# Tuning a nanobody against a PemK/MazF family toxin

The target is a type II toxin-antitoxin system PemK/MazF family toxin from Alphaproteobacteria.

Target sequence: MPTFEVGQIVSVPFPYVEVTTTRRRPALVVSQGLGDNNALVWVLMITSSDNRAWPGDVIIPEKSAVTGLRSSSVVRTAKIATVEASAVRAIGKLEPDTMTTVRDALRTALWL

Starting nanobody sequence: EVQLVESGGGLVQAGGSLRLSCVASGIDLSDEVLAWYRQPPGNERDWVATIFKDKYVYADSVKGRFTVSRDNAKNTLYLQMNSLEPEDTATYYCWDIDDDIWGQGTLVTVSS

Co-folded model of the target and the binder:
Amino acid sequence: MPTFEVGQIVSVPFPYVEVTTTRRRPALVVSQGLGDNNALVWVLMITSSDNRAWPGDVIIPEKSAVTGLRSSSVVRTAKIATVEASAVRAIGKLEPDTMTTVRDALRTALWL
Amino acid sequence: EVQLVESGGGLVQAGGSLRLSCVASGIDLSDEVLAWYRQPPGNERDWVATIFKDKYVYADSVKGRFTVSRDNAKNTLYLQMNSLEPEDTATYYCWDIDDDIWGQGTLVTVSS
Repeated sequence: MPTFEVGQIVSVPFPYVEVTTTRRRPALVVSQGLGDNNALVWVLMITSSDNRAWPGDVIIPEKSAVTGLRSSSVVRTAKIATVEASAVRAIGKLEPDTMTTVRDALRTALWL
Repeated sequence: EVQLVESGGGLVQAGGSLRLSCVASGIDLSDEVLAWYRQPPGNERDWVATIFKDKYVYADSVKGRFTVSRDNAKNTLYLQMNSLEPEDTATYYCWDIDDDIWGQGTLVTVSS
């Protein structure tokens, strides 16, 4: 069964994988296990706040107990990906207030 | 060339304490994002805690009982485990998140 929870910050394989890659990226878990045998999960990519801001970006406050991120970061709510649940490795978790902001952004984007 | 070696595992009674060590070679741990994971017998690896500089985050299941620390002079990461329960029985691994390098693990068995 999945070893992750909604709201966890995780390390995931880089989306462009020809073979097993050593590059991994931070992401935010936004779903439970999905699909056959709960083998899939949806994540939002996390990127440095030094990059150009996109509409819908959610700032991760520096004071939060988020680790695994070397610099100020944003949850890029426009960059949703499906990944194998077995490839997800937890490295931290998002504070509830920030997670609420992410949830609201997803509701808007998905017309829910 | 880069290696992480865990040690300090063993058999301990419920309610007891144990300190694990993770010694690094070929890499300087002082500016790395590091984590402890554990794999209970017959189960998948579970996240325990992450450390980056002076920031620490713990899985809910160990918060208040486990403490992560680092000794930069010895290039060593520690996991202090107090109030151990049979459910803490697992092989414990340290993980260098940035380099995606794992140790070989050290077994902790907690008897009732």

All structures and binding effects described here are computational predictions, not experimental measurements.

## Variant 1: F52→I + Y58→G + D100→S

The starting nanobody is the first reference, the best design so far. Its F52 rests against target R70, Y58 grazes target K93, and D100 forms a salt bridge with target R89.

The combination brings a large predicted loss and is dropped. No reliable pose emerges. Losing two aromatic rings and a charge pair could be responsible, but their effects cannot be separated.

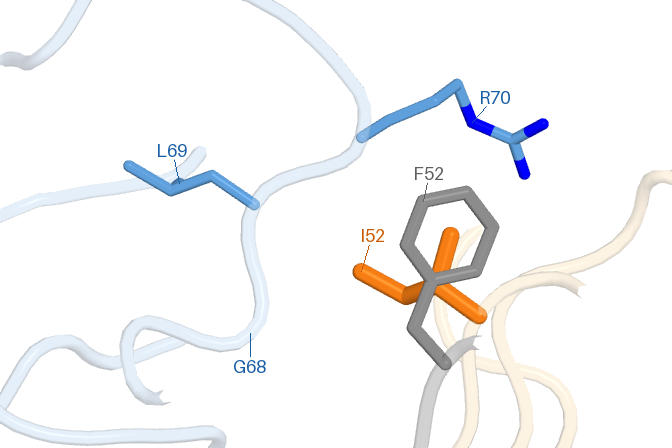
F52→I is shown with the old side chain in gray, the new one in orange, and target G68, L69 and R70 in blue. Each close-up shows one of several predicted models, with close polar atoms joined by dashes; the text goes by what most predictions agree on, which may be fewer bonds.

## Variant 2: F52→W

This mutation enlarges the CDR2 ring that lies against target R70. The variant ranks lower, so the reference stays. Its placement is too uncertain to show how the tryptophan sits.

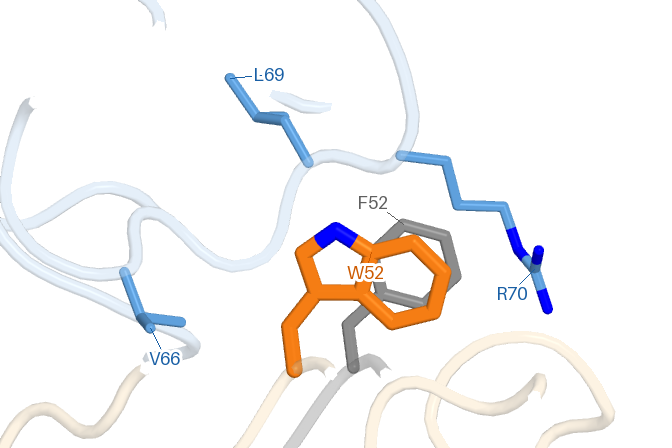
F52→W appears beside target V66, L69 and R70.

## Variant 3: V33→L

In CDR1, V33 sits against target G68. Lengthening it to leucine is predicted to strengthen binding, and this becomes the reference.

L33 only brushes target G68, and binder D31 loses its salt bridge to target R70, so the contacts do not explain the gain.

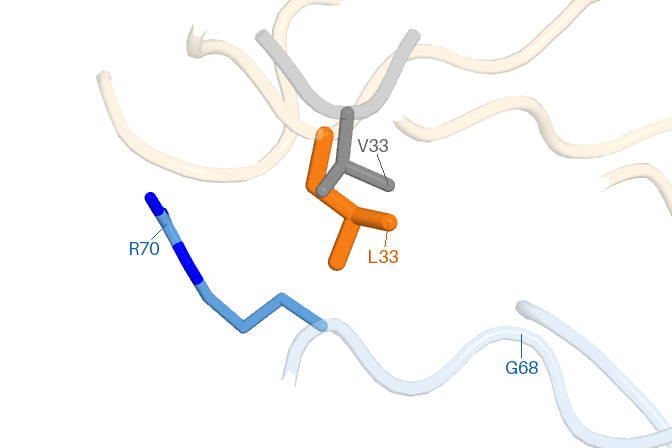
V33→L is drawn with target G68 and R70.

## Variant 4: F52→W + K53→R + D98→L

Binder F52 leans on target R70, while its neighbor K53 has no lasting partner. In CDR3, D98 pairs with target R70 and hydrogen-bonds through its backbone to target R23.

The variant outperforms the reference in silico, and all three mutations carry forward. The pose shifts. W52 covers target V66, G68 and L69 and hydrogen-bonds to the L69 backbone. R53 bonds to the backbone of target R70, and L98 makes a main-chain hydrogen bond with target R24. Binder L33, T50 and K55 gain contacts with target T67, V66 and E62, respectively, while binder D60 loses its salt bridge to target K93.

Since F52→W alone ranks lower, any benefit from it probably depends on its companions or on the earlier V33→L.

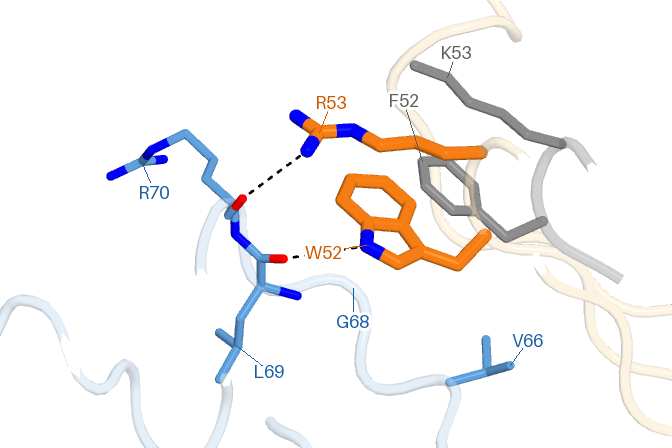
F52→W and K53→R are shown with target V66, G68, L69 and R70.

## Variant 5: R53→I

Binder R53 donates a hydrogen bond to the backbone of target R70. With isoleucine there, the nanobody is predicted to bind much more weakly, so arginine stays.

I53 makes no persistent contact. Binder W52 also loses its bond to target L69, and binder K55 leaves target K63. An isoleucine side chain cannot donate hydrogen bonds, which may loosen this stretch of CDR2.

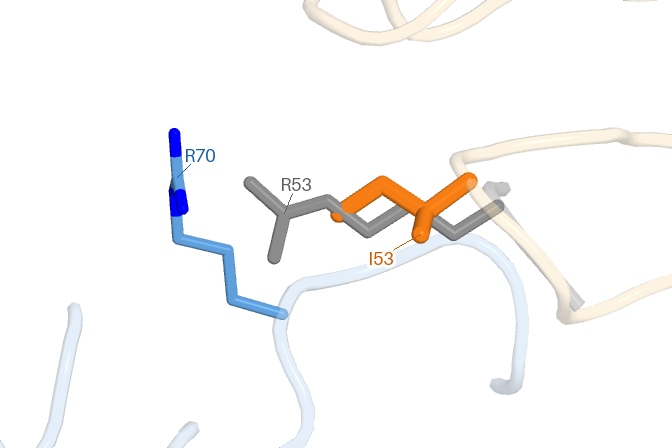
R53→I appears near target R70.

## Variant 6: I97→L

In CDR3, I97 makes hydrophobic contact with target I91. Its isomer leucine ranks far lower and is discarded.

There is no dependable pose to inspect. Leucine branches farther from the backbone, so shape may matter here beyond hydrophobicity.

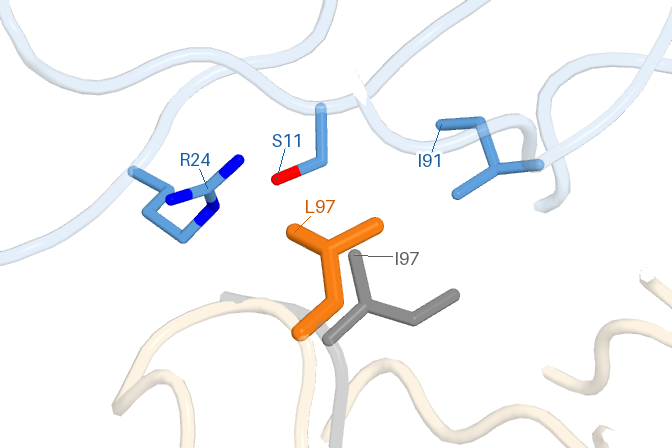
I97→L is drawn with target S11, R24 and I91.

## Variant 7: L33→P + T50→Y + D100→K

Binder L33 lies along target V66, T67 and G68. Binder T50 touches target V66 and bonds to the target I91 backbone, while binder D100 meets target R24 and pairs with target R89.

The predicted loss is large, and the reference holds. The complex cannot be modelled with confidence, and each mutation is suspect: proline restricts the backbone, tyrosine may crowd the interface, and lysine brings positive charge toward two arginines.

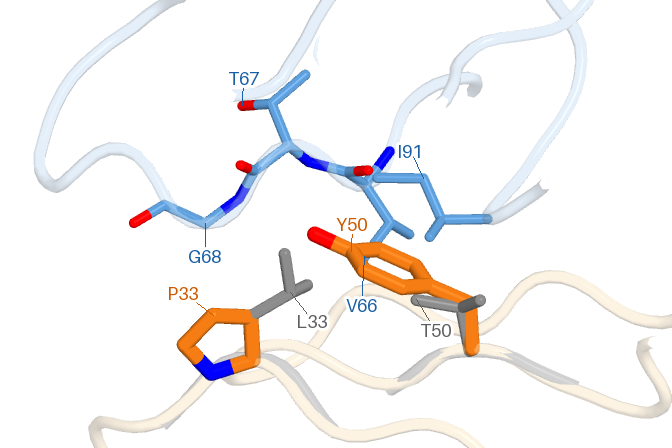
T50→Y and L33→P are laid onto the earlier design's pose, beside target V66, T67, G68 and I91.

## Variant 8: D28→T

D28 in CDR1 has no stable contact with the target. Replacing it with neutral threonine gives a predicted gain and a new reference.

T28 has no stable contact either, so the interface offers no direct explanation.

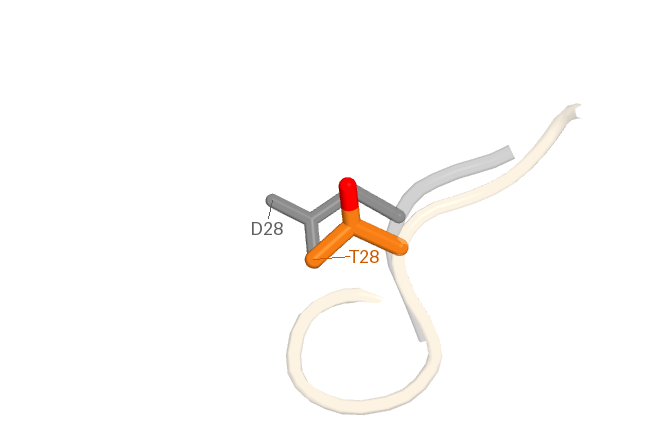
D28→T is shown with no target residue close enough to draw.

## Variant 9: I97→V

This mutation trims one carbon from binder I97, which touches target I91. The variant is predicted to bind more tightly and takes over as the reference.

V97 keeps that contact. Like isoleucine and unlike leucine, valine branches at the β-carbon, suggesting that a compact, β-branched side chain suits the space.

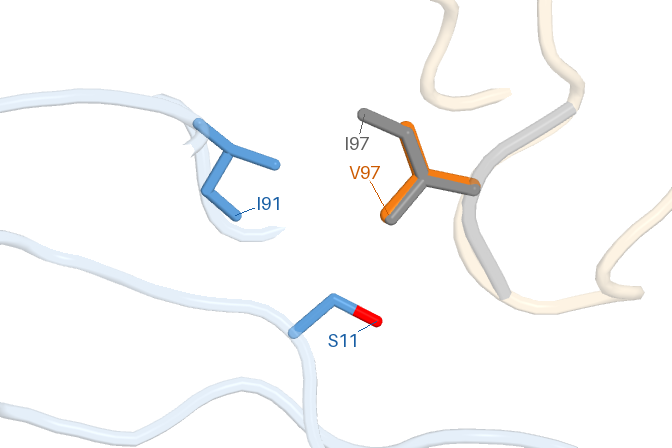
I97→V appears with target S11 and I91.

## Variant 10: V97→Y

An aromatic ring now replaces the small binder side chain facing target I91. The variant underperforms by a wide margin in silico, and valine is retained.

Y97 reaches target S11 and I91 and bonds to the target R24 backbone, while framework E44 and R45 engage the target's N-terminus. However, binder L33 leaves target T67 and G68, and binder W52 loses its bond to target L69. The bulky ring probably wins its contacts at the expense of more useful ones.

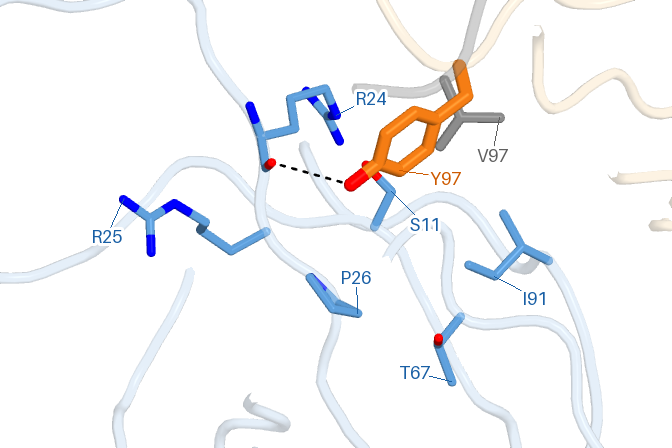
V97→Y is shown among target S11, R24, R25, P26, T67 and I91.

## Variant 11: L98→Y

Binder L98 nestles against target R23 and R25 and shares a main-chain hydrogen bond with target R24. Tyrosine is predicted to weaken binding greatly and is not kept.

Y98 bonds to the backbone of target G68 instead. Binder L33, T50 and W95 lose contact with target T67, V66 and S11, respectively. Accommodating the longer side chain seems to disturb the surrounding fit.

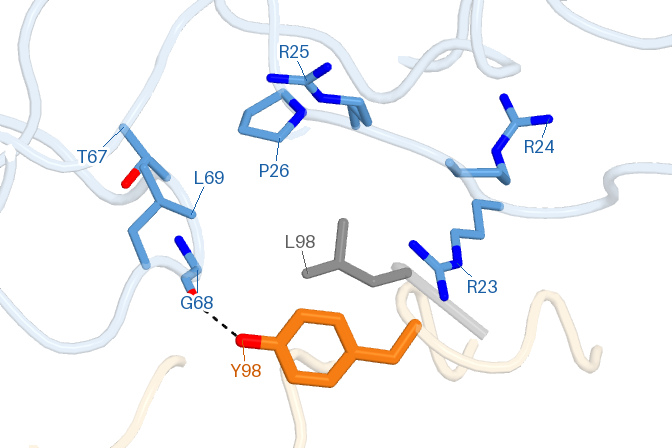
L98→Y is drawn with target R23 to P26 and T67 to L69.

## Variant 12: K55→L + W95→D + D99→T

Binder K55 touches target E62 and K63, forming a salt bridge with the glutamate. In CDR3, W95 spans target S11, R89 and I91, and D99 pairs with target R23.

This variant ranks lower, leaving the reference in place. L55 contacts target K63 and V66, but D95 and T99 only skim target R89 and R23. Binder Y37 gains contact with target R89, while binder W52 and R53 lose their bonds to the target backbone. Removing a broad ring and two salt bridges plausibly adds up, though no mutation can be singled out.

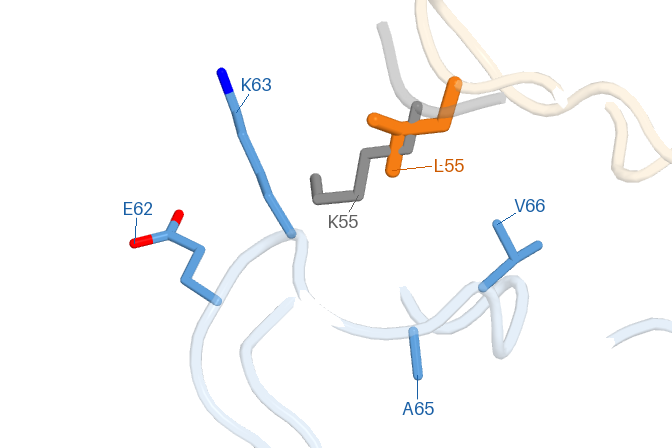
K55→L appears beside target E62, K63, A65 and V66.

## Variant 13: S30→K + K55→L + D99→T

S30 in CDR1 has no regular target partner, whereas binder K55 and D99 form salt bridges with target E62 and R23. The result is a large predicted loss, and none of the mutations is kept.

K30 finds no steady partner, and L55 and T99 make only glancing contact. The pose shifts, bringing binder W52 to target P26 and S73 but taking binder L33 off target T67 and G68. This variant and the previous one both remove the same salt bridges, which suggests, without proving, that they matter.

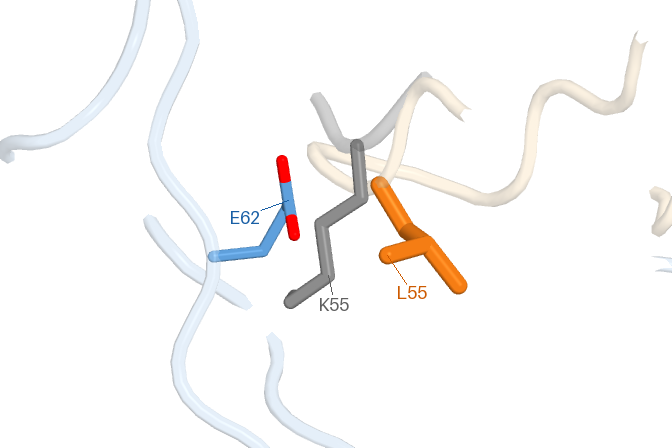
K55→L is shown near target E62, with the old binder laid onto the new pose.

## Variant 14: D100→F

Binder D100 lies against target R24 and pairs with target R89. Phenylalanine ranks far lower, so aspartate remains.

No trustworthy pose results. This single mutation suggests that negative charge is valuable near these arginines, consistent with the losses for combinations carrying serine or lysine here.

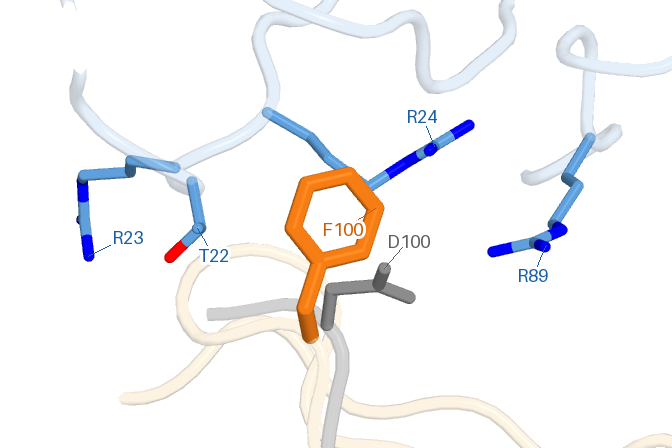
D100→F is laid onto the earlier design's pose, with target T22, R23, R24 and R89.

## Variant 15: R53→D

Binder R53 bonds to the backbone of target R70 and rests against that residue despite their like charges. Reversing its charge is predicted to weaken binding sharply, and the reference stands.

D53 forms no lasting contact. Binder W52 gains contact with target R70, but binder L33 and T50 lose contacts along target V66 to G68. As with isoleucine, the likely problem is the loss of arginine's reach and hydrogen-bond donors.

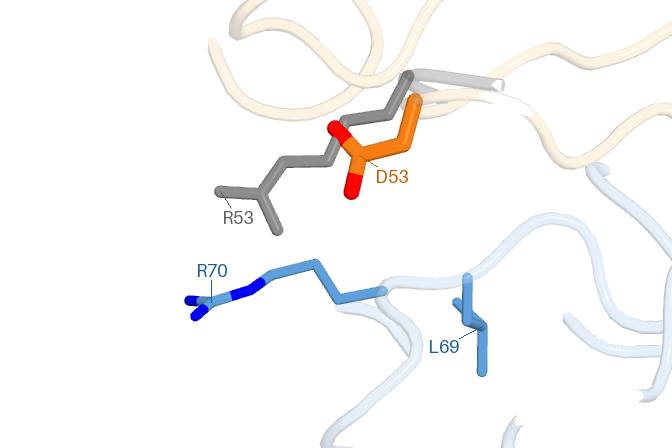
R53→D is drawn with target L69 and R70.

## Variant 16: L33→I

Binder L33 covers target V66, T67 and G68. Isoleucine underperforms heavily in silico, and leucine is kept.

I33 merely grazes target G68. Binder W52 and R53 lose their bonds to the target backbone, and binder K55 loses its salt bridge. Leucine outranks both valine and isoleucine here, so β-branching may fit poorly, the reverse of binder position 97.

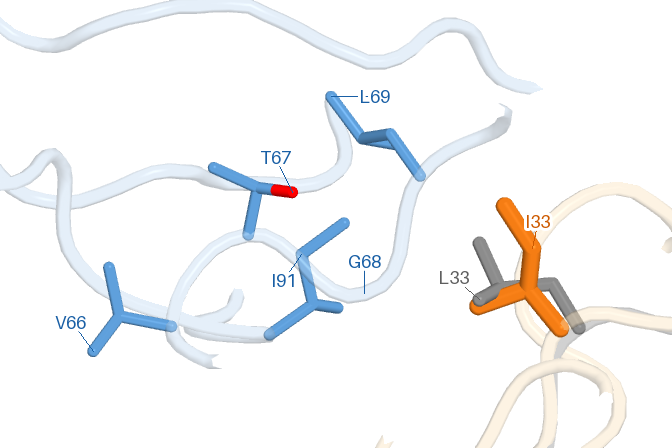
L33→I appears with target V66 to L69 and I91.

## The final design: D28→T + V33→L + F52→W + K53→R + I97→V + D98→L

Variant 9 is the best overall and is predicted to bind far more tightly than the starting nanobody, with a confidently modelled interface.

Final sequence: EVQLVESGGGLVQAGGSLRLSCVASGITLSDELLAWYRQPPGNERDWVATIWRDKYVYADSVKGRFTVSRDNAKNTLYLQMNSLEPEDTATYYCWDVLDDIWGQGTLVTVSS

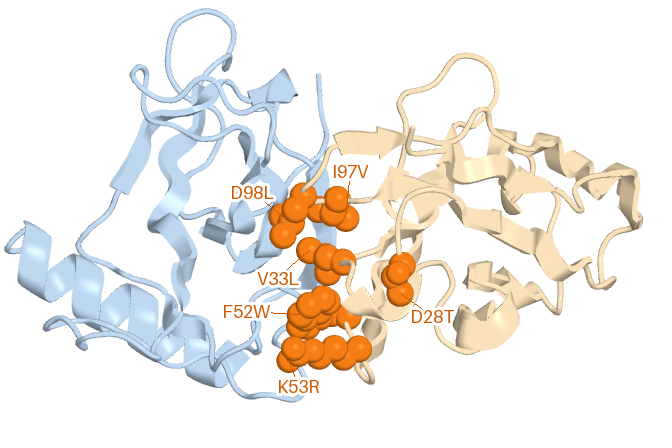
The whole complex shows the target in pale blue, the binder in pale orange, and side chains that differ from the start as orange spheres.

## What this target wants from a binder

Along the target loop from V66 to R70, the predictions favor close packing and hydrogen bonds to the backbone. The binder supplies these with leucine at 33, tryptophan at 52 and a long donor, arginine, at 53. The tryptophan is favored only in combination with other mutations.

Around target R89 to G92, the favored designs retain binder Y37, W47, T50, W95 and W102, though none is tested alone. Binder position 97 does best with a small, β-branched hydrophobic residue, and leucine at 98 suits target R23 to R25. The predictions also favor keeping the salt bridges from binder K55, D99 and D100 to target E62, R23 and R89, respectively, with the clearest evidence for D100.

In the binder, they argue against tyrosine at 97 or 98, isoleucine or aspartate at 53, removing the acid at 100, and treating leucine and isoleucine as interchangeable at 33 or 97.